Side-chain recognition between a minibinder and a putative Se/S carrier protein

The target was a putative Se/S carrier protein-like domain-containing protein from Bacillota; the sequence used may represent a single domain. Its binding site combined a helical face, short stretches of strand and the adjoining loops.

Target sequence: MQKIQHYVLFPNHDNGMRLYKELKNLGVRATIAPTPRAASKCCGISLLVEEKDLDVIRECIAEHEIEILEIVEIERDINPNRDKYC

Starting minibinder, 92 residues: SMLKQMHLRQFRKELARVKATRKEYKRRIAKVKKPELKSILKKLFKALILASDEWGRDINDVGNGRGDIADLFTEHAGIQNTMAYIRKLLAQ

Predicted starting complex, target first:
Amino acid sequence: MQKIQHYVLFPNHDNGMRLYKELKNLGVRATIAPTPRAASKCCGISLLVEEKDLDVIRECIAEHEIEILEIVEIERDINPNRDKYC
Amino acid sequence: SMLKQMHLRQFRKELARVKATRKEYKRRIAKVKKPELKSILKKLFKALILASDEWGRDINDVGNGRGDIADLFTEHAGIQNTMAYIRKLLAQ
Repeated sequence: MQKIQHYVLFPNHDNGMRLYKELKNLGVRATIAPTPRAASKCCGISLLVEEKDLDVIRECIAEHEIEILEIVEIERDINPNRDKYC
Repeated sequence: SMLKQMHLRQFRKELARVKATRKEYKRRIAKVKKPELKSILKKLFKALILASDEWGRDINDVGNGRGDIADLFTEHAGIQNTMAYIRKLLAQ
């Protein structure tokens, strides 16, 4: 089964951690994950987020003036043995 | 082809160094007292493990003629950046 995942990409770890903290304070789920290879080059981490939260996440980014590169969609084949980090 | 094999040997050496750094970080993170910092470090460490385990598999794949050696350089840089960030947080 194919799954679409959404990753927020950052120019550096500090912006990533700032967004992670703010989303945690809002009760919005975000997972610190390695940047997917399919994405543009950036720092080594990204935030895996849920599609339903994208509007709130964008509002949070704007409100706190957090710098991001983009939010990318990654199509994944779900393999229980290979998808442990998500 | 000789150049490819030289890069693969170097990447395997670097992977061994990364694995040693992972062991160091695991011990140091266990000693962190501030709970919020420890929680963030554990999550960053998990990302490091995932990235470096995948890098090890990709090194093997490129050695077997599968995949693109350029991806190994990109993965290496991301791993180094994440290790540097963890070290910065551990130094606080």

The target's helix presented H13, D14, M17 and Y20, its strands T31 to P34 and I45, and its loops R37, A38, A39 and G44, among others. The binder met this surface with its second and third helices. None of these binders was made or assayed, so every structure and binding effect described here is a prediction. Each candidate was built from the best design so far, called the baseline, and compared with it. All mutations were in the binder.

1. The first candidate carried A47->I + D58->A in the second helix. A47 had rested against target A33 and P34, and D58 had formed a salt bridge with target R37. The pair ranked worse and was set aside. I47 reached target I32 as well, but A58 only grazed R37, and packing was lost between binder I40 and target Y20 and between binder A51 and target P34. Either the added bulk or the missing charge could have been responsible.

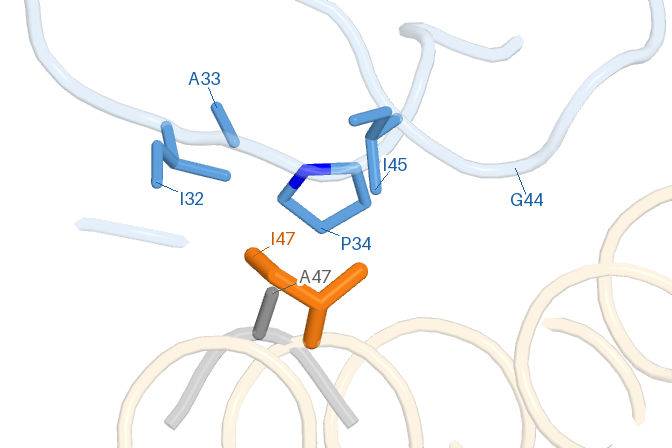
A47->I is shown beside target I32, A33 and P34, with the old side chain gray, the new one orange and target residues blue. Only one of the repeated predictions is pictured each time, with dashes for its possible hydrogen bonds; some don't hold up in repeat predictions, and the text doesn't count them.

2. Y85->W replaced a third-helix tyrosine that lay against target H13 and M17 and hydrogen-bonded to target D14. Predicted binding was greatly reduced, and tyrosine stayed. The candidate could not be placed reliably on the target. Tryptophan is broader and lacks the phenolic hydroxyl, so it may have suited neither the shape nor the polarity of this patch.

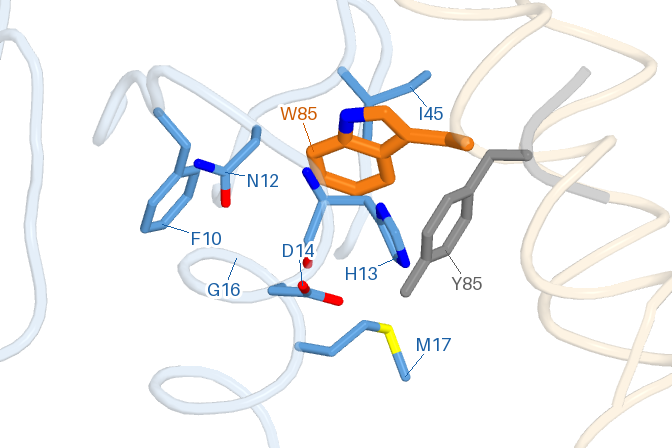
Y85->W is shown with target H13, D14, M17 and I45.

3. In L44->H + E54->D, the original leucine had contacted target M17, while the glutamate had only brushed R37 and the target's own Y85. This candidate underperformed in silico and was dropped. H44 still met M17, and D54 had no lasting partner. Binder A47 lost target P34, and binder Y85 and K88 lost their polar links to target D14. A polar ring in a hydrophobic position may have shifted the helices, although neither mutation was examined alone.

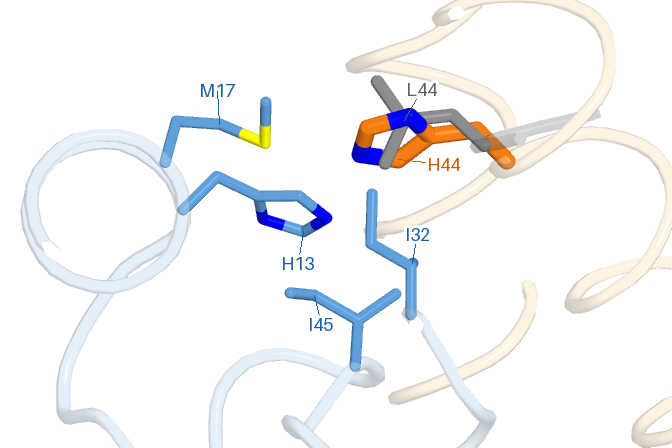
L44->H appears among target H13, M17, I32 and I45.

4. L50->E + E54->D paired the same shortening at position 54 with replacement of a leucine that leaned on target P34. The combination was predicted to be neutral, and the baseline stood. E50 still packed against P34, while D54 made no persistent contact. The methylene groups of glutamate probably supplied enough nonpolar surface for the proline ring. The result also pointed toward histidine as the more damaging change in candidate 3.

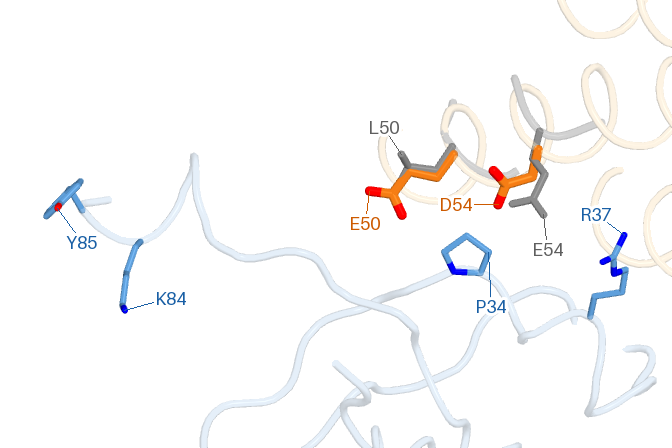
L50->E + E54->D is shown near target P34, R37, K84 and Y85.

5. K43->Y + L44->W put aromatic rings at adjacent positions in the second helix. K43 had lain along target Y20 and I32, and L44 against target M17. The candidate ranked far worse, and neither mutation was kept. No dependable binding geometry emerged. Two large rings may have overfilled the space between the proteins, but their separate effects were unknown.

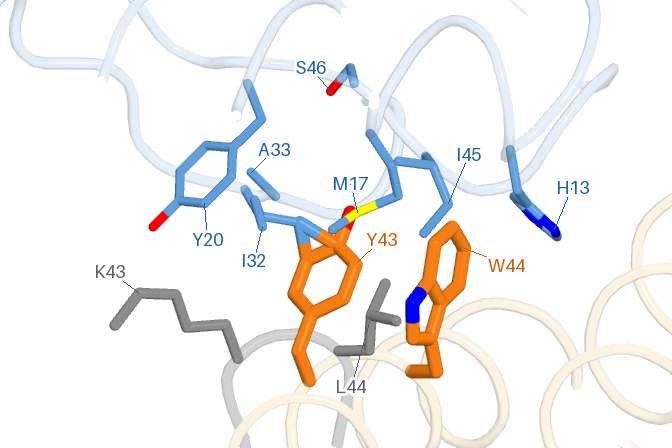
K43->Y + L44->W is drawn with target M17, Y20, I32 and I45.

6. L44->R + A51->L altered second-helix residues that touched target M17 and P34, respectively. The mutations were predicted to destabilize the complex severely and were discarded. With the binder's placement uncertain, new contacts could not be assigned. Burial of a charge beside methionine and crowding against proline were both plausible causes.

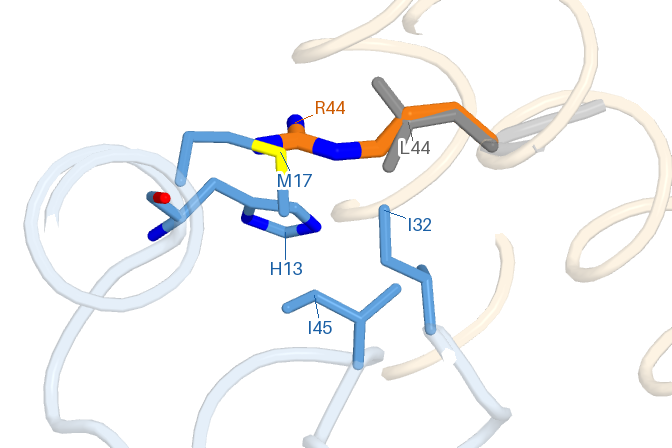
L44->R is superimposed on the baseline pose near target H13, M17, I32 and I45.

7. K46->R exchanged one basic residue for another at a second-helix position that had no stable contact with the target. It outperformed the baseline in silico and was carried forward. R46 made glancing contact with target T31 and I32. The longer side chain and broad guanidinium group may have reached the strand more easily, though such light contact did not fully explain the gain.

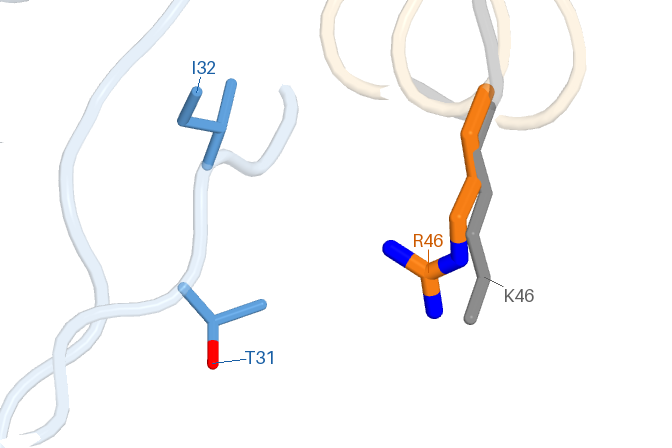
K46->R is shown beside target T31 and I32.

8. I40->L moved the branch point of a second-helix side chain that sat against target Y20. Predicted binding was essentially unchanged, so isoleucine remained. L40 touched both M17 and Y20 of the target, and binder L44 and T82 each picked up target I45. The position seemed to accept either aliphatic isomer, and the additional contacts brought no evident advantage.

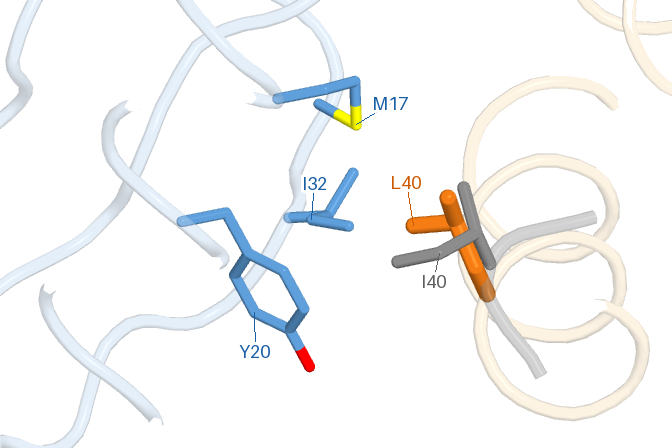
I40->L appears with target M17, Y20 and I32.

9. A47->M + L50->V changed two residues facing the target's strand, where A47 had contacted A33 and P34, and L50 had contacted P34. The pair was predicted to be strongly deleterious and was not adopted. M47 kept the alanine's partners and added target I45, while V50 still met P34. Binder I40 gained target M17, binder T74 gained target C42, and binder E54 formed a salt bridge with target R37, but binder L44 lost M17. The contacts alone did not explain so large a penalty; methionine may have forced a less favorable seating of the helix.

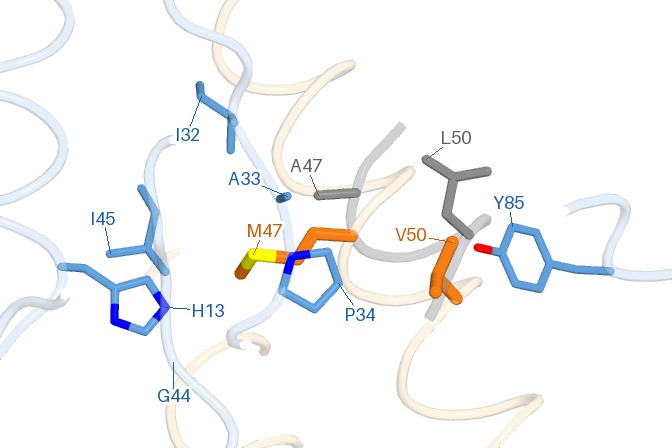
A47->M + L50->V is shown with target I32, A33, P34 and I45.

10. L50->V alone shortened the leucine that bordered target P34. It ranked worse, and leucine was retained. V50 preserved the proline contact, and binder I40 again gained target M17. Valine is shorter and less suited to a helix than either leucine or the glutamate tolerated in candidate 4, which could account for the loss. The larger penalty in candidate 9 suggested that A47->M had done further harm.

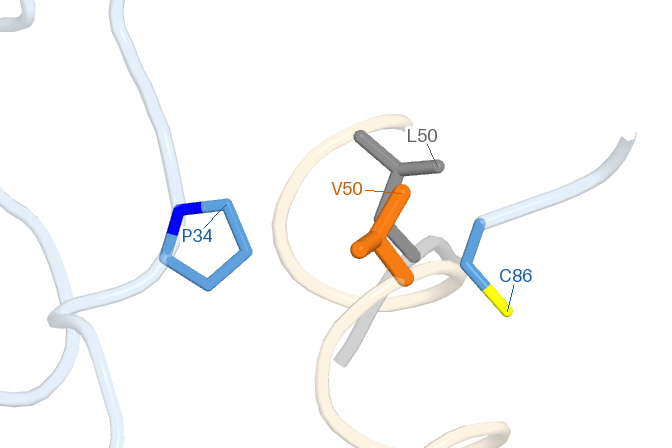
L50->V is drawn beside target P34 and C86.

11. L44->Q + A47->Y placed an amide where leucine had met target M17, and a phenol where alanine had met target A33 and P34. The candidate underperformed by a wide margin in silico, leaving the baseline in place. It had no well-defined bound arrangement. The effects could not be separated, but the result agreed with earlier candidates that made position 44 polar or enlarged position 47.

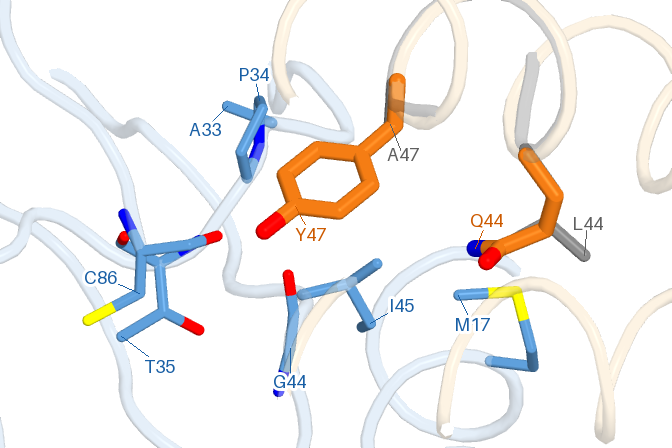
L44->Q + A47->Y is overlaid on the baseline pose with target M17, A33, P34 and I45.

12. A51->G + E75->K removed a second-helix methyl group that touched target P34 and reversed a charge in the third helix. E75 had formed a salt bridge with target R37 and rested against target C86. Predicted binding was improved, and both mutations entered the baseline. G51 and K75 only skimmed P34 and R37, respectively. Binder A47 traded target P34 for I32, and binder D71 lost its packing against R37. The thinner contacts offered no clear explanation. A small shift along the strand may have helped, but neither mutation could be credited individually.

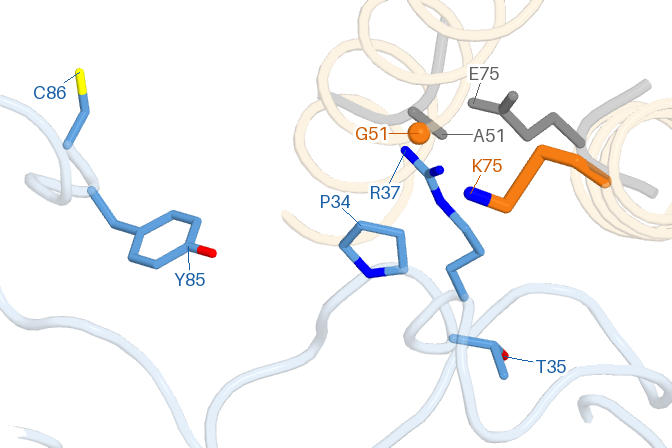
A51->G + E75->K is shown with target P34, T35, R37 and C86.

13. T82->K + Y85->R introduced two long basic side chains into the third helix. T82 had hydrogen-bonded to target H13, and binder Y85 had covered target H13 and M17 while bonding to target D14. This candidate ranked far worse and was abandoned. Its position on the target was unresolved. Although acidic D14 lay nearby, flexible cations probably could not replace a compact hydrogen-bonding group and a flat ring.

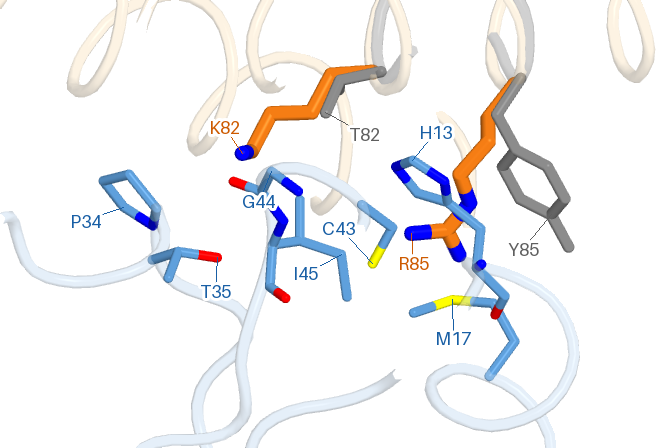
T82->K + Y85->R is laid over the baseline pose beside target H13, M17, G44 and I45.

14. A16->P affected a first-helix alanine with no sustained target contact. The mutation was predicted to be neutral and was not carried forward. P16 likewise had no steady partner. Proline often disrupts helices, but any distortion here was apparently too remote to alter the modelled interface.

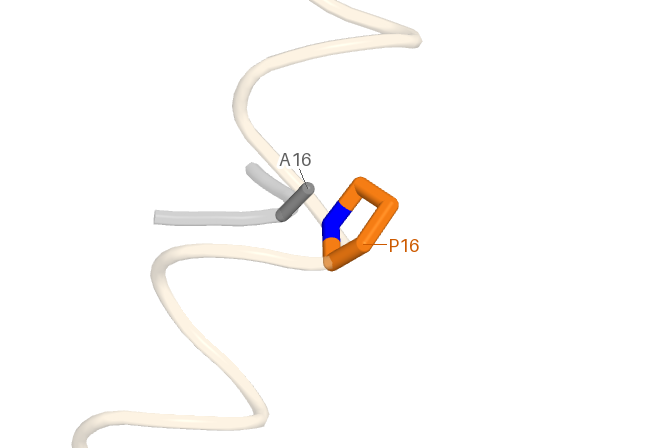
A16->P is shown with no target residue near enough to be drawn.

15. D58->E + T82->N lengthened a second-helix acid, which by then had no regular target contact, and replaced the threonine that hydrogen-bonded to target H13. The pair was predicted to be beneficial and became part of the baseline. N82 kept the H13 bond, added one to the backbone of target G44 and nestled against that glycine. Binder L44 gained target I45, while E58 remained unengaged. An amide can both donate and accept hydrogen bonds, so asparagine was the likelier contributor, although it was not examined alone.

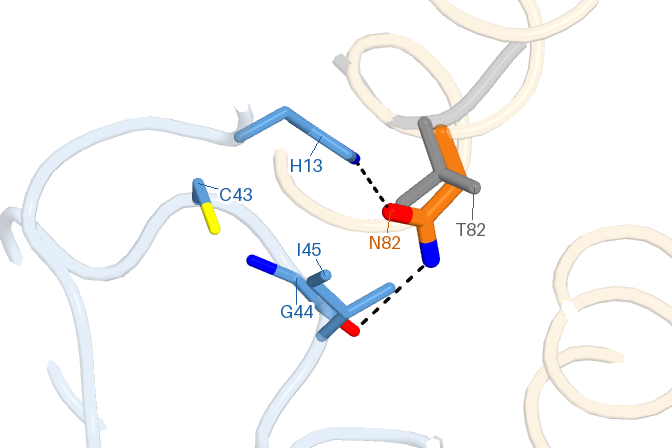
T82->N appears with target H13, C43, G44 and I45.

16. N82->V + Y85->L substituted aliphatic groups for the amide that linked target H13 and G44 and the ring that lay on target H13 and M17. Predicted binding was sharply reduced, and the baseline was kept. No trustworthy model of the complex resulted. Valine cannot form side-chain hydrogen bonds and leucine has no aromatic face, so either loss, or both, may have mattered.

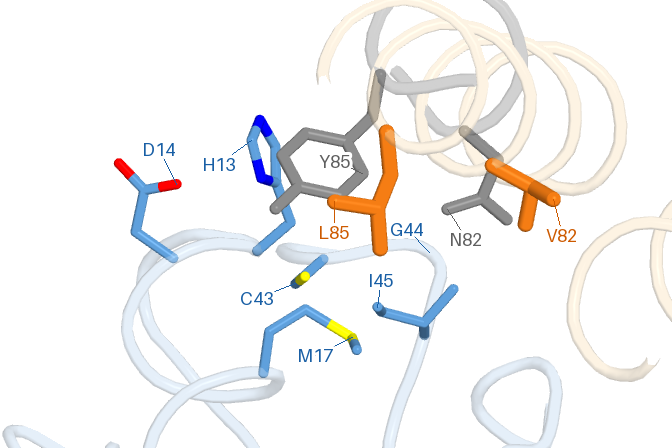
N82->V + Y85->L is drawn with target H13, D14, M17 and G44.

The best design overall was candidate 15, which carried K46->R + A51->G + D58->E + E75->K + T82->N. It ranked far better than the starting design, and its interface was predicted with confidence.

Final sequence: SMLKQMHLRQFRKELARVKATRKEYKRRIAKVKKPELKSILKKLFRALILGSDEWGREINDVGNGRGDIADLFTKHAGIQNNMAYIRKLLAQ

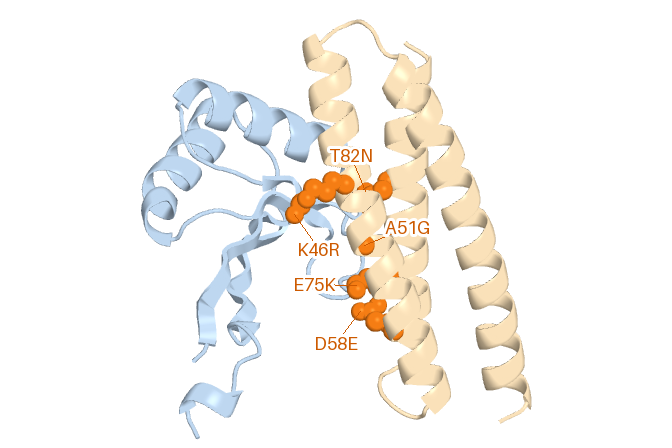
The whole final complex is shown with the target pale blue, the binder pale orange and side chains that differ from the start as orange spheres.

On the binder's second helix, the predictions favored nonpolar packing of moderate size. Isoleucine or leucine served at position 40 against target M17 and Y20, K43 lay along target Y20 and I32, and L44 finally rested on target I45. Small A47 fitted against target I32 and A33, while position 50 met target P34 with leucine or, apparently, glutamate. Arginine was preferred to lysine at peripheral position 46, and G51 and K75 were favored as a pair.

On the third helix, the predictions favored a compact hydrogen-bonding residue at position 82, with asparagine bridging target H13 and G44 in the best design, and tyrosine at 85 against target H13 and M17. Binder D71, T74 and K75 covered the target loop from R37 to A39, and none of the starting salt bridges persisted. The predictions disfavored valine at 50, and every candidate that enlarged A47, put a polar or aromatic residue at 44, or replaced binder Y85, though most of those mutations came in pairs. Across the series, side chains of suitable size and polarity appeared to matter more for predicted binding than additional contacts.